# Side-chain changes in a minibinder against a flavin reductase-like protein

A helical cysteine stands out at this binding site, where it shares the surface with a methionine, phenylalanines and several arginines. The target is a flavin reductase-like domain-containing protein from Pseudomonadota, and the binder is a 64-residue, three-helix miniprotein.

Target sequence, possibly one domain of the protein: MSRELRNALSCFATGVTVITARHDDQDFGLTCSSFNSVSLDPAIVLWSINRTSTSKSPILESGGYTVSVLAVEHSELAMKFCRDSHDERFNGVAIERAPSGRAIIEGAVAWFDCDLNGVIAAGDHDILLGKVTEFSSQQDSAGLVFERSRFGRVGEVA

Starting binder: GYPKLTAEELKEVLREKGGYAYDYTDEEIDEIVEDFLERTEDEDMPIKEQEDFLILMLVLEYFQ

A model of the two together, with the target as the first chain:
């Protein structure tokens, strides 16, 4: 059951993001494939986090998060924010600062600076609603794609 | 072809580089490794790509 469900879910191609927070003058970040839009008015986005994630408390305590939509050139950076310990994730990573002071991945296709706007328990995850306070996007950047547990890019349909 | 990581080597990768999957069990590790071996049976990829694919399965599929 669980394996077949995960395999089926992995067929749904997504973008790839890095979610960042800042708490007690420390940056936190994790790679996330569950980001999606919810509403334009008010501007609301969501993503979900495992209830046992060590990244959850800093995000909740700081009251917000920033989303960086990764470019195809960021595949190794995406791995870093999956693989590295919290203390090492930002080493050597080029960042900018959102108005909130949270990190934005330099070269992100788009970014969204968010106030936490709700936490919804959903089984083994929490859905984190974010109210978008600032955002930007790059017109000529290609986004990183995640499908069937592999990074890729958008191709043209013939 | 590239060498293939063994089941024990894959388990070691998960223990050393398993992101935020703090509370996963030996049974969960075994399941992920079995799934990886099944998915990659016919693939030829460098060790780094095998490790990265395994970590992506763990972090973004199993425990996200």
């Amino acid at each position: 059951m669980s394996r077949e469900l995960r395999n089926a879910l992995s067929c749904f191609a997504t973008g790839v993001t890095v979610i960042t927070a800042r708490h007690d003058d420390q940056d936190f970040g994790l790679t996330c494939s569950s980001f999606n839009s919810v509403s334009l008015d008010p501007a609301i986005v969501l993503w979900s986090i495992n209830r046992t994630s060590t990244s959850k408390s800093p995000i909740l305590e700081s009251g917000g998060y920033t989303v960086s939509v990764l470019a195809v050139e960021h595949s190794e950076l995406a791995m870093k924010f999956c693989r590295d310990s919290h203390d090492e994730r930002f080493n050597g990573v080029a960042i900018e600062r959102a108005p909130s002071g949270r990190a934005i991945i330099e070269g992100a296709v788009a970014w969204f600076d968010c106030d936490l706007n709700g936490v919804i328990a959903a089984g083994d995850h929490d859905i984190l609603l974010g109210k978008v306070t600032e955002f930007s996007s790059q017109q000529d950047s290609a986004g990183l794609v995640f499908e069937r547990s592999r990074f890729g890019r958008v191709g043209e349909v013939a | 072809g590239y060498p293939k990581l063994t089941a024990e080597e894959l388990k070691e990768v998960l223990r050393e580089k398993g992101g935020y999957a703090y509370d996963y069990t030996d049974e969960e590790i075994d399941e992920i490794v079995e799934d990886f071996l099944e998915r990659t049976e016919d693939e030829d990829m460098p060790i780094k790509e095998q490790e990265d694919f395994l970590i992506l399965m763990l972090v973004l599929e199993y425990f996200q």

All structures and outcomes here are computed predictions, not experimental findings.

Initially, binder helix 3 lays I55, L56, V59 and L60 across a patch formed by target T31, M79, C82, F146 and F151. Glutamates on helix 2 pair with target R3 and R6, and the binder's C-terminus hydrogen-bonds to target S33, N50 and H125. Each trial changes the parent, the best design so far, and is judged against it. Changes always refer to binder residues.

## Trial 1: L56F

L56F weakens the modelled interaction. The parent's leucine, on helix 3, rests against target M79, F146 and F151. A rigid ring may fit poorly there, although the variant cannot be placed reliably enough to tell.

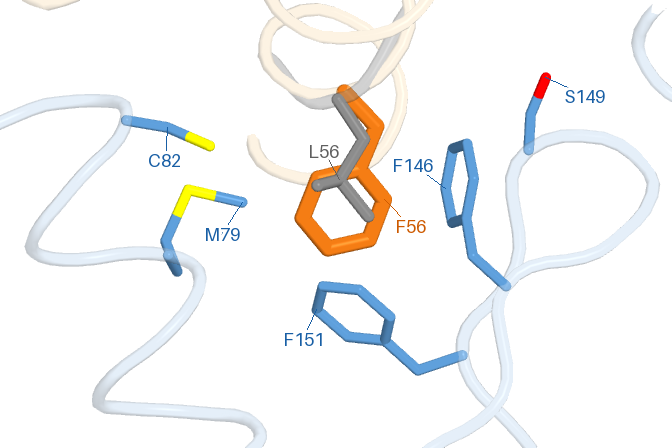
L56F, with the old side chain gray, the new one orange, and target residues including M79, F146 and F151 blue. Throughout, dashed lines are the polar contacts of just the one model drawn; the description keeps to bonds found in a majority of the models.

## Trial 2: V59W

With V59W, predicted affinity is essentially unchanged. The tryptophan keeps this helix 3 position against target C82 and adds a hydrogen bond to its backbone. The extra contact brings no evident advantage, so valine stays.

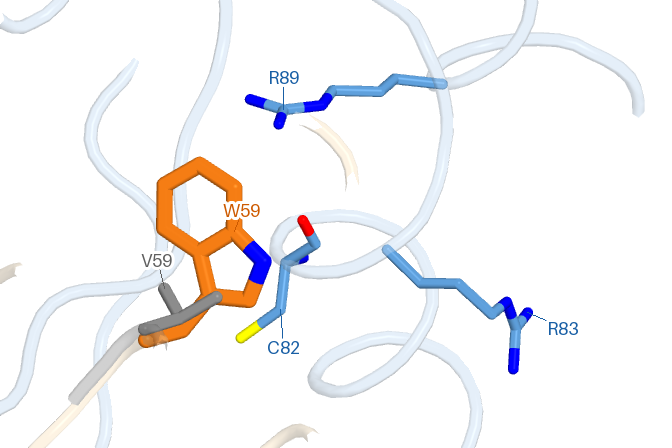
V59W beside target C82, R83 and R89.

## Trial 3: E31V/L60V/E61K

E31V/L60V/E61K gives a predicted loss. In the parent, binder E31 pairs with target R6, binder L60 meets target T31, C82 and F146, and binder E61 hydrogen-bonds to target S149. Shortening the leucine or losing negative charge near arginines could each hurt, but the variant has no dependable geometry.

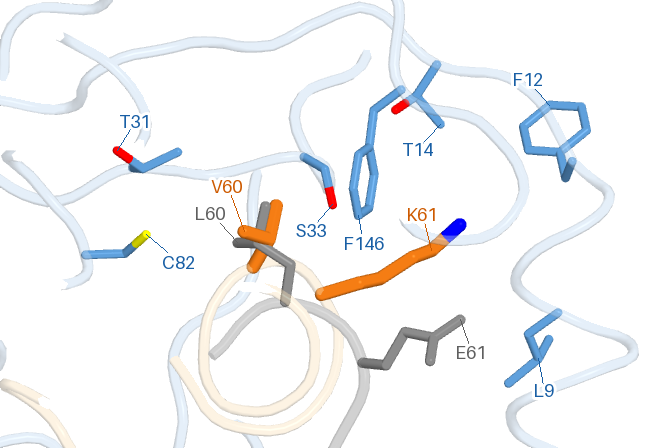
L60V and E61K among target residues including T31, C82 and F146.

## Trial 4: E31L

E31L leaves the modelled interaction about as strong and is not kept. Helix 2 gives up a salt bridge to target R6, and the leucine finds no stable partner. That bridge seems dispensable, or is offset by new contacts such as binder D52 pairing with target R83.

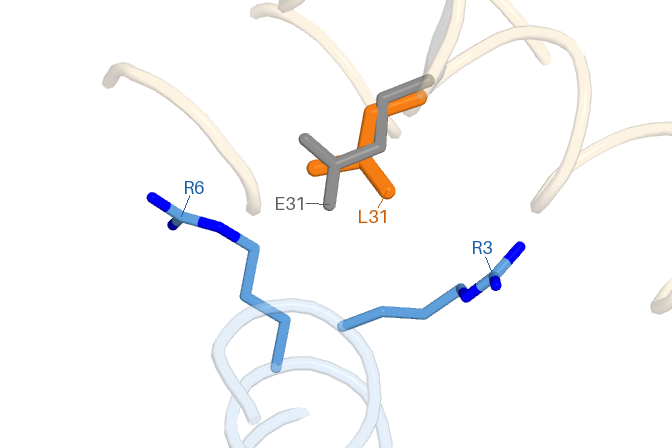
E31L with target R3 and R6.

## Trial 5: I55L/M57Y/L60M

Predicted affinity is lower for I55L/M57Y/L60M. On the parent's helix 3, I55 lies against target M79, M57 grazes target S149, and L60 sits in the nonpolar patch. The replacements remain largely hydrophobic, which suggests that shape matters, but their placement is uncertain and none can be singled out.

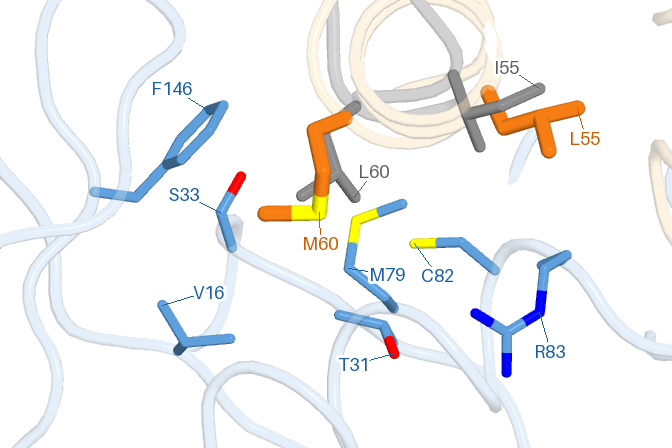
L60M and I55L near target T31, M79, C82 and F146.

## Trial 6: F53V

F53V produces a large predicted gain and is carried forward. The helix 3 phenylalanine lies against target S149 and R150, whereas valine touches only R150. Elsewhere, binder E31, I55 and E61 gain contacts with target R3, R83 and F146, respectively. Removing the bulky ring plausibly lets the binder settle more comfortably.

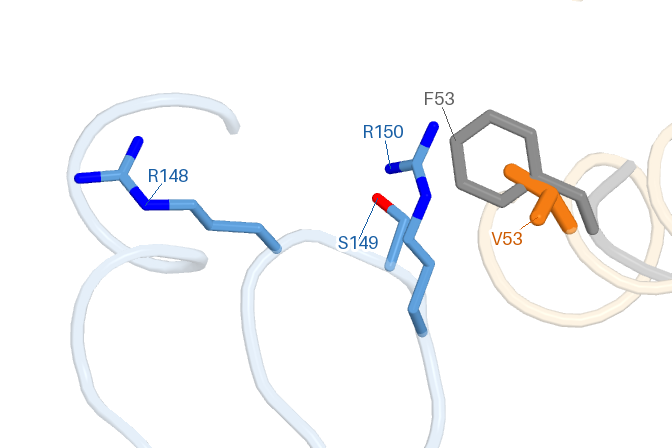
F53V beside target R148, S149 and R150.

## Trial 7: V59H

V59H makes no appreciable difference to predicted affinity, and the parent stands. Histidine contacts target C82 as valine does, while binder K17 and I55 lose touch with target R83. The position appears to tolerate some polarity.

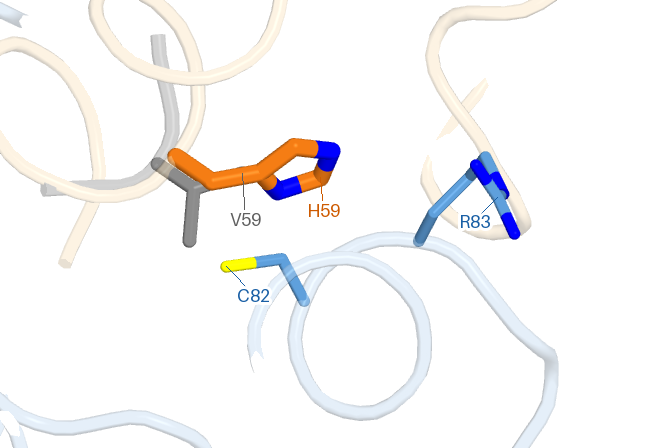
V59H with target C82 and R83.

## Trial 8: G19A

The modelled interaction holds steady with G19A, which is not adopted. Neither residue at this helix 1 position keeps a target contact. A salt bridge appears between binder E49 and target R150, without a net benefit.

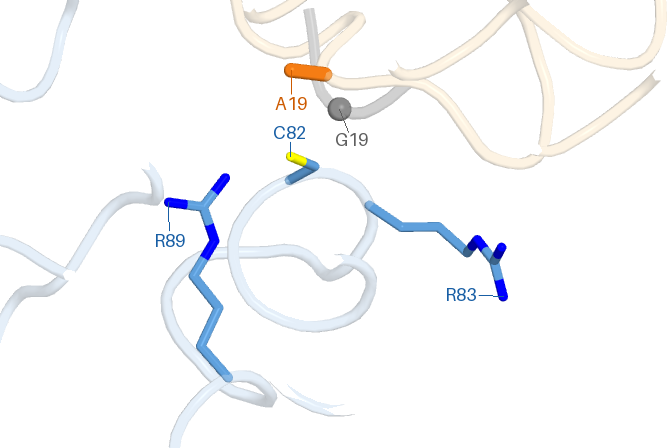
G19A shown with target C82, R83 and R89.

## Trial 9: Y20N/D35N/L60P

Y20N/D35N/L60P brings a large predicted loss. In the parent, binder Y20 brushes target T54 and R89, and binder D35 lies against target R3. Proline at position 60 would remove a central leucine and probably distort helix 3. This is only a suspicion, since the changes come together and yield no reliable complex.

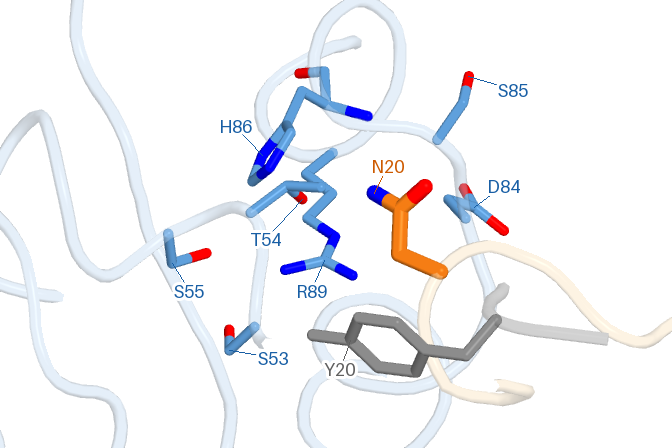
Y20N among target residues including T54, S85 and R89.

## Trial 10: E38K

E38K is neutral for predicted affinity, so glutamate remains. The charge reversal on helix 2 removes a salt bridge to target R3, and binder E31 loses its own bridge to that arginine. Such pairs may contribute little because water competes for them.

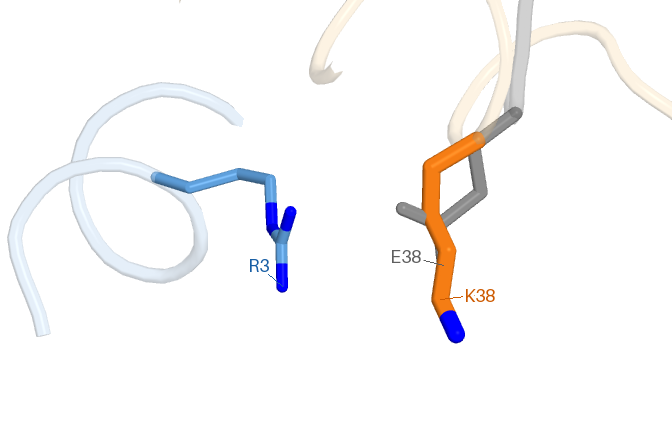
E38K with target R3.

## Trial 11: G19E/R39N/Y62D

The modelled interaction gets much weaker with G19E/R39N/Y62D. The new glutamate only skims target D84, S85 and H86. Binder N39 keeps the arginine's hydrogen bond to target N7 but not to S149, and binder D62 trades the tyrosine's contact with target R6 for hydrogen bonds to N50 and H125. The new bonds apparently fail to compensate, though no single cause is isolated.

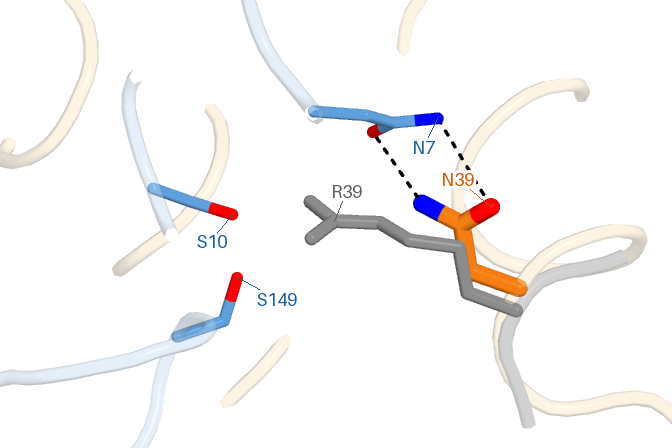
R39N beside target N7, S10 and S149.

## Trial 12: L56V

L56V lowers predicted affinity. Valine still reaches target M79, F146 and F151, and adds S149, so missing partners do not explain the result. Taken with L56F, it suggests that leucine's shape suits this spot better than a larger or smaller hydrophobe.

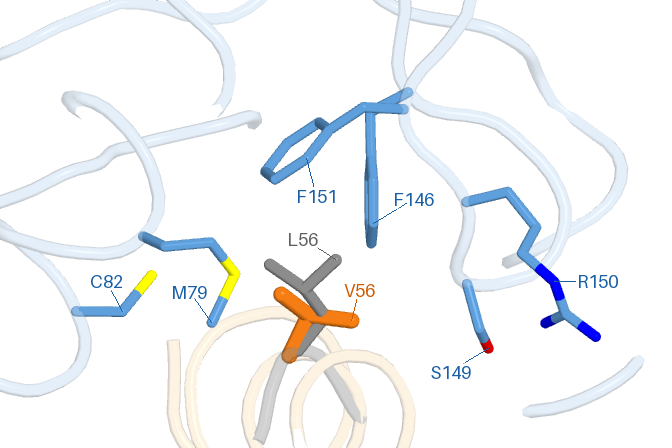
L56V among target M79, F146, S149 and F151.

## Trial 13: E34Q/E38Q/L56Q

A large predicted loss follows E34Q/E38Q/L56Q. The helix 2 salt bridges from positions 34 and 38 to target R3 fade to marginal contacts. Binder Q56 hydrogen-bonds to the backbone of target S149 but puts a polar amide among M79, F146 and F151. Burying it may be costly, although the lost charges could also contribute.

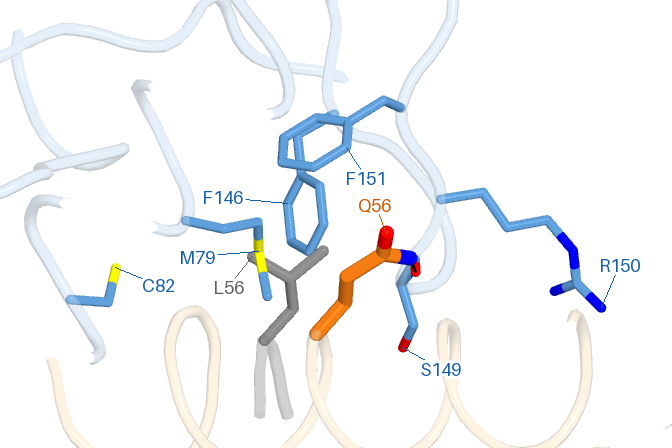
L56Q with target M79, F146, S149 and F151.

## Trial 14: K17I

K17I strengthens the modelled interaction, and the variant becomes the parent. Both side chains reach from helix 1 to target R83, but isoleucine does so without a positive charge, which probably suits the arginine better. Binder E49 also gains a salt bridge to target R150.

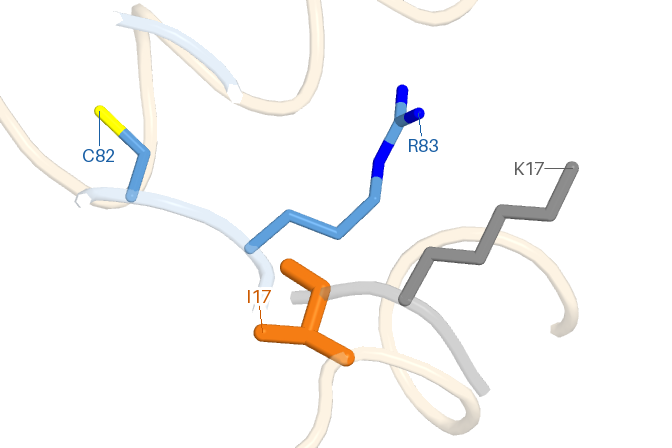
K17I beside target C82 and R83.

## Trial 15: Q64N

Predicted affinity stays level with Q64N, and the parent is retained. The binder's terminal glutamine, now hydrogen-bonded to target S34, gives way to an asparagine with backbone hydrogen bonds to target N50 and H125. The exchange appears roughly even.

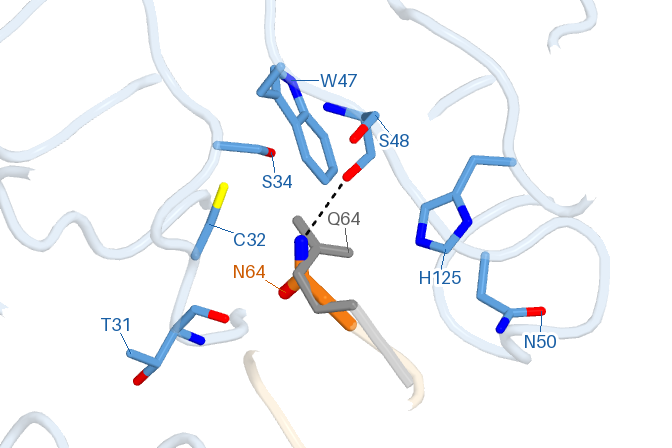
Q64N among target residues including S34, N50 and H125.

## Trial 16: M45D/D52V/L60M

M45D/D52V/L60M makes predicted affinity much lower. The parent's loop residue M45 grazes target R150, its D52 contacts target M79 near the like-charged E76, and its L60 meets target T31, C32 and F146. The variant's arrangement is unresolved. Replacing L60 again accompanies a loss, but never as a lone change.

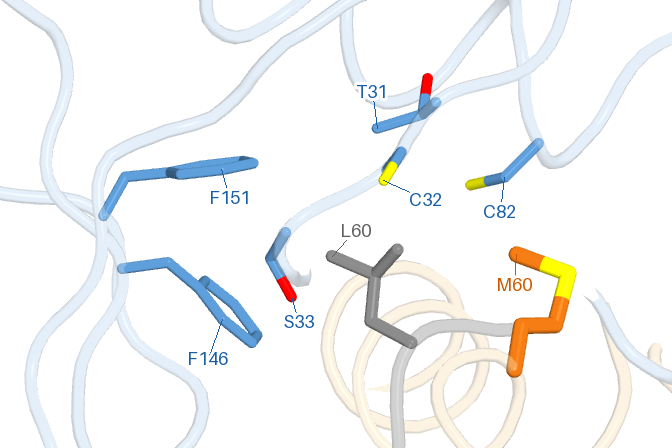
L60M near target T31, C32, C82 and F146.

## Trial 17: Q64I

Q64I results in a predicted loss. The hydrogen bond to target S34 disappears, and isoleucine makes only glancing contacts, including with target T31, S48 and H125. Since asparagine is tolerated, the binder's terminus seems to prefer a polar side chain.

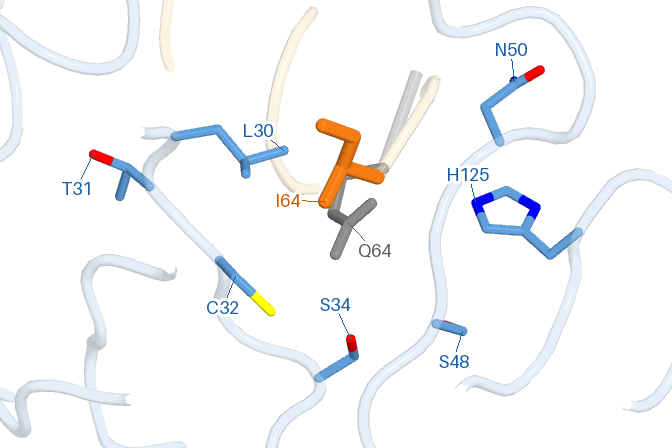
Q64I with target T31, S34, S48 and H125.

## Trial 18: V59Y

With V59Y, the modelled interaction gets weaker. Tyrosine lies against target C82 and R83 and hydrogen-bonds to the cysteine's backbone, while binder E49 loses its bridge to target R150. Tryptophan and histidine are tolerated in earlier parents, so neither bulk nor the local contacts clearly explain this.

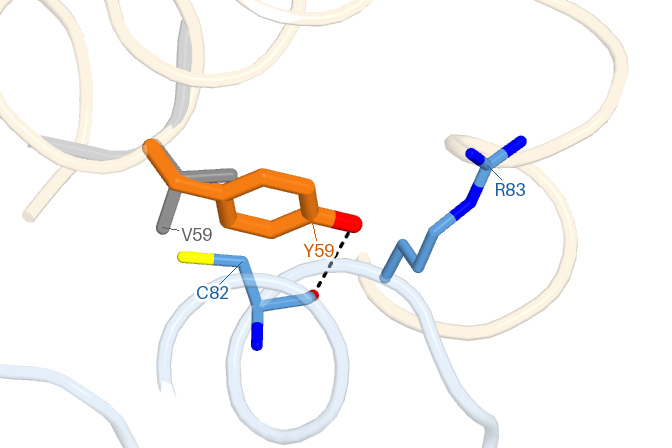
V59Y beside target C82 and R83.

## Trial 19: G19D/L58M/Q64N

G19D/L58M/Q64N raises predicted affinity and is carried forward. Binder positions 19 and 58 have no persistent target contact before or after, and position 64 swaps its bond to target S34 for a backbone hydrogen bond with H125. Binder Y20 and A21 gain backbone hydrogen bonds with target T54, and binder Y22 meets target N50. Q64N alone is neutral, so the other changes, or the combination, may act indirectly by repositioning the end of helix 1.

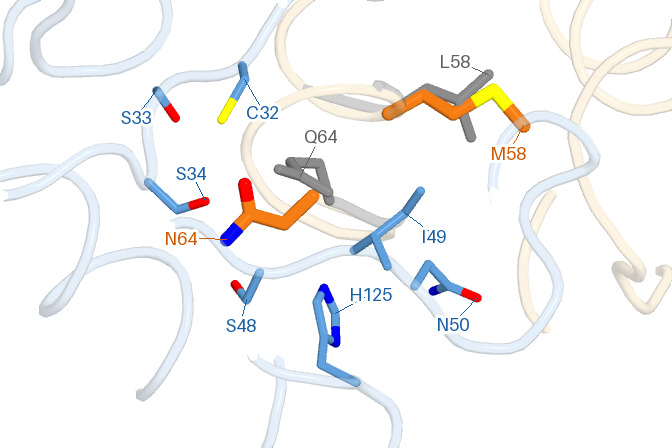
Q64N and L58M with target residues including S34, N50 and H125.

## The resulting design: K17I/G19D/F53V/L58M/Q64N

The best design comes from trial 19, and its predicted affinity is much higher than that of the starting binder.

Final sequence: GYPKLTAEELKEVLREIGDYAYDYTDEEIDEIVEDFLERTEDEDMPIKEQEDVLILMMVLEYFN

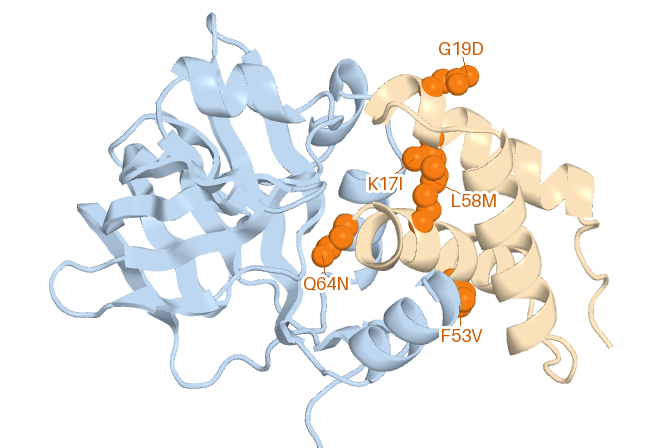
The whole final complex, with the target pale blue, the binder pale orange and side chains that differ from the start as orange spheres.

## What this target wants from a binder

The predictions favor an aliphatic face on helix 3, with binder I55, L56, V59 and L60 covering the patch around target M79, C82, F146 and F151. Leucine is the best residue tried at 56. It also looks worth keeping at 60, although that evidence comes only from combined changes. Position 59 accepts some rings but gains nothing from them.

Beside the target's arginines, the predictions favor valine at binder position 53, against R150, and isoleucine at 17, against R83. Acidic residues on helix 2 complement target R3 and R6, though binder E31 and E38 are individually replaceable. A polar residue suits position 64, and backbone hydrogen bonds to target T54, N50 and H125 accompany the best design.

The choices to avoid are phenylalanine at 53, lysine at 17, a resized or probably a polar side chain at 56, tyrosine at 59, isoleucine at 64 and, most likely, proline within helix 3.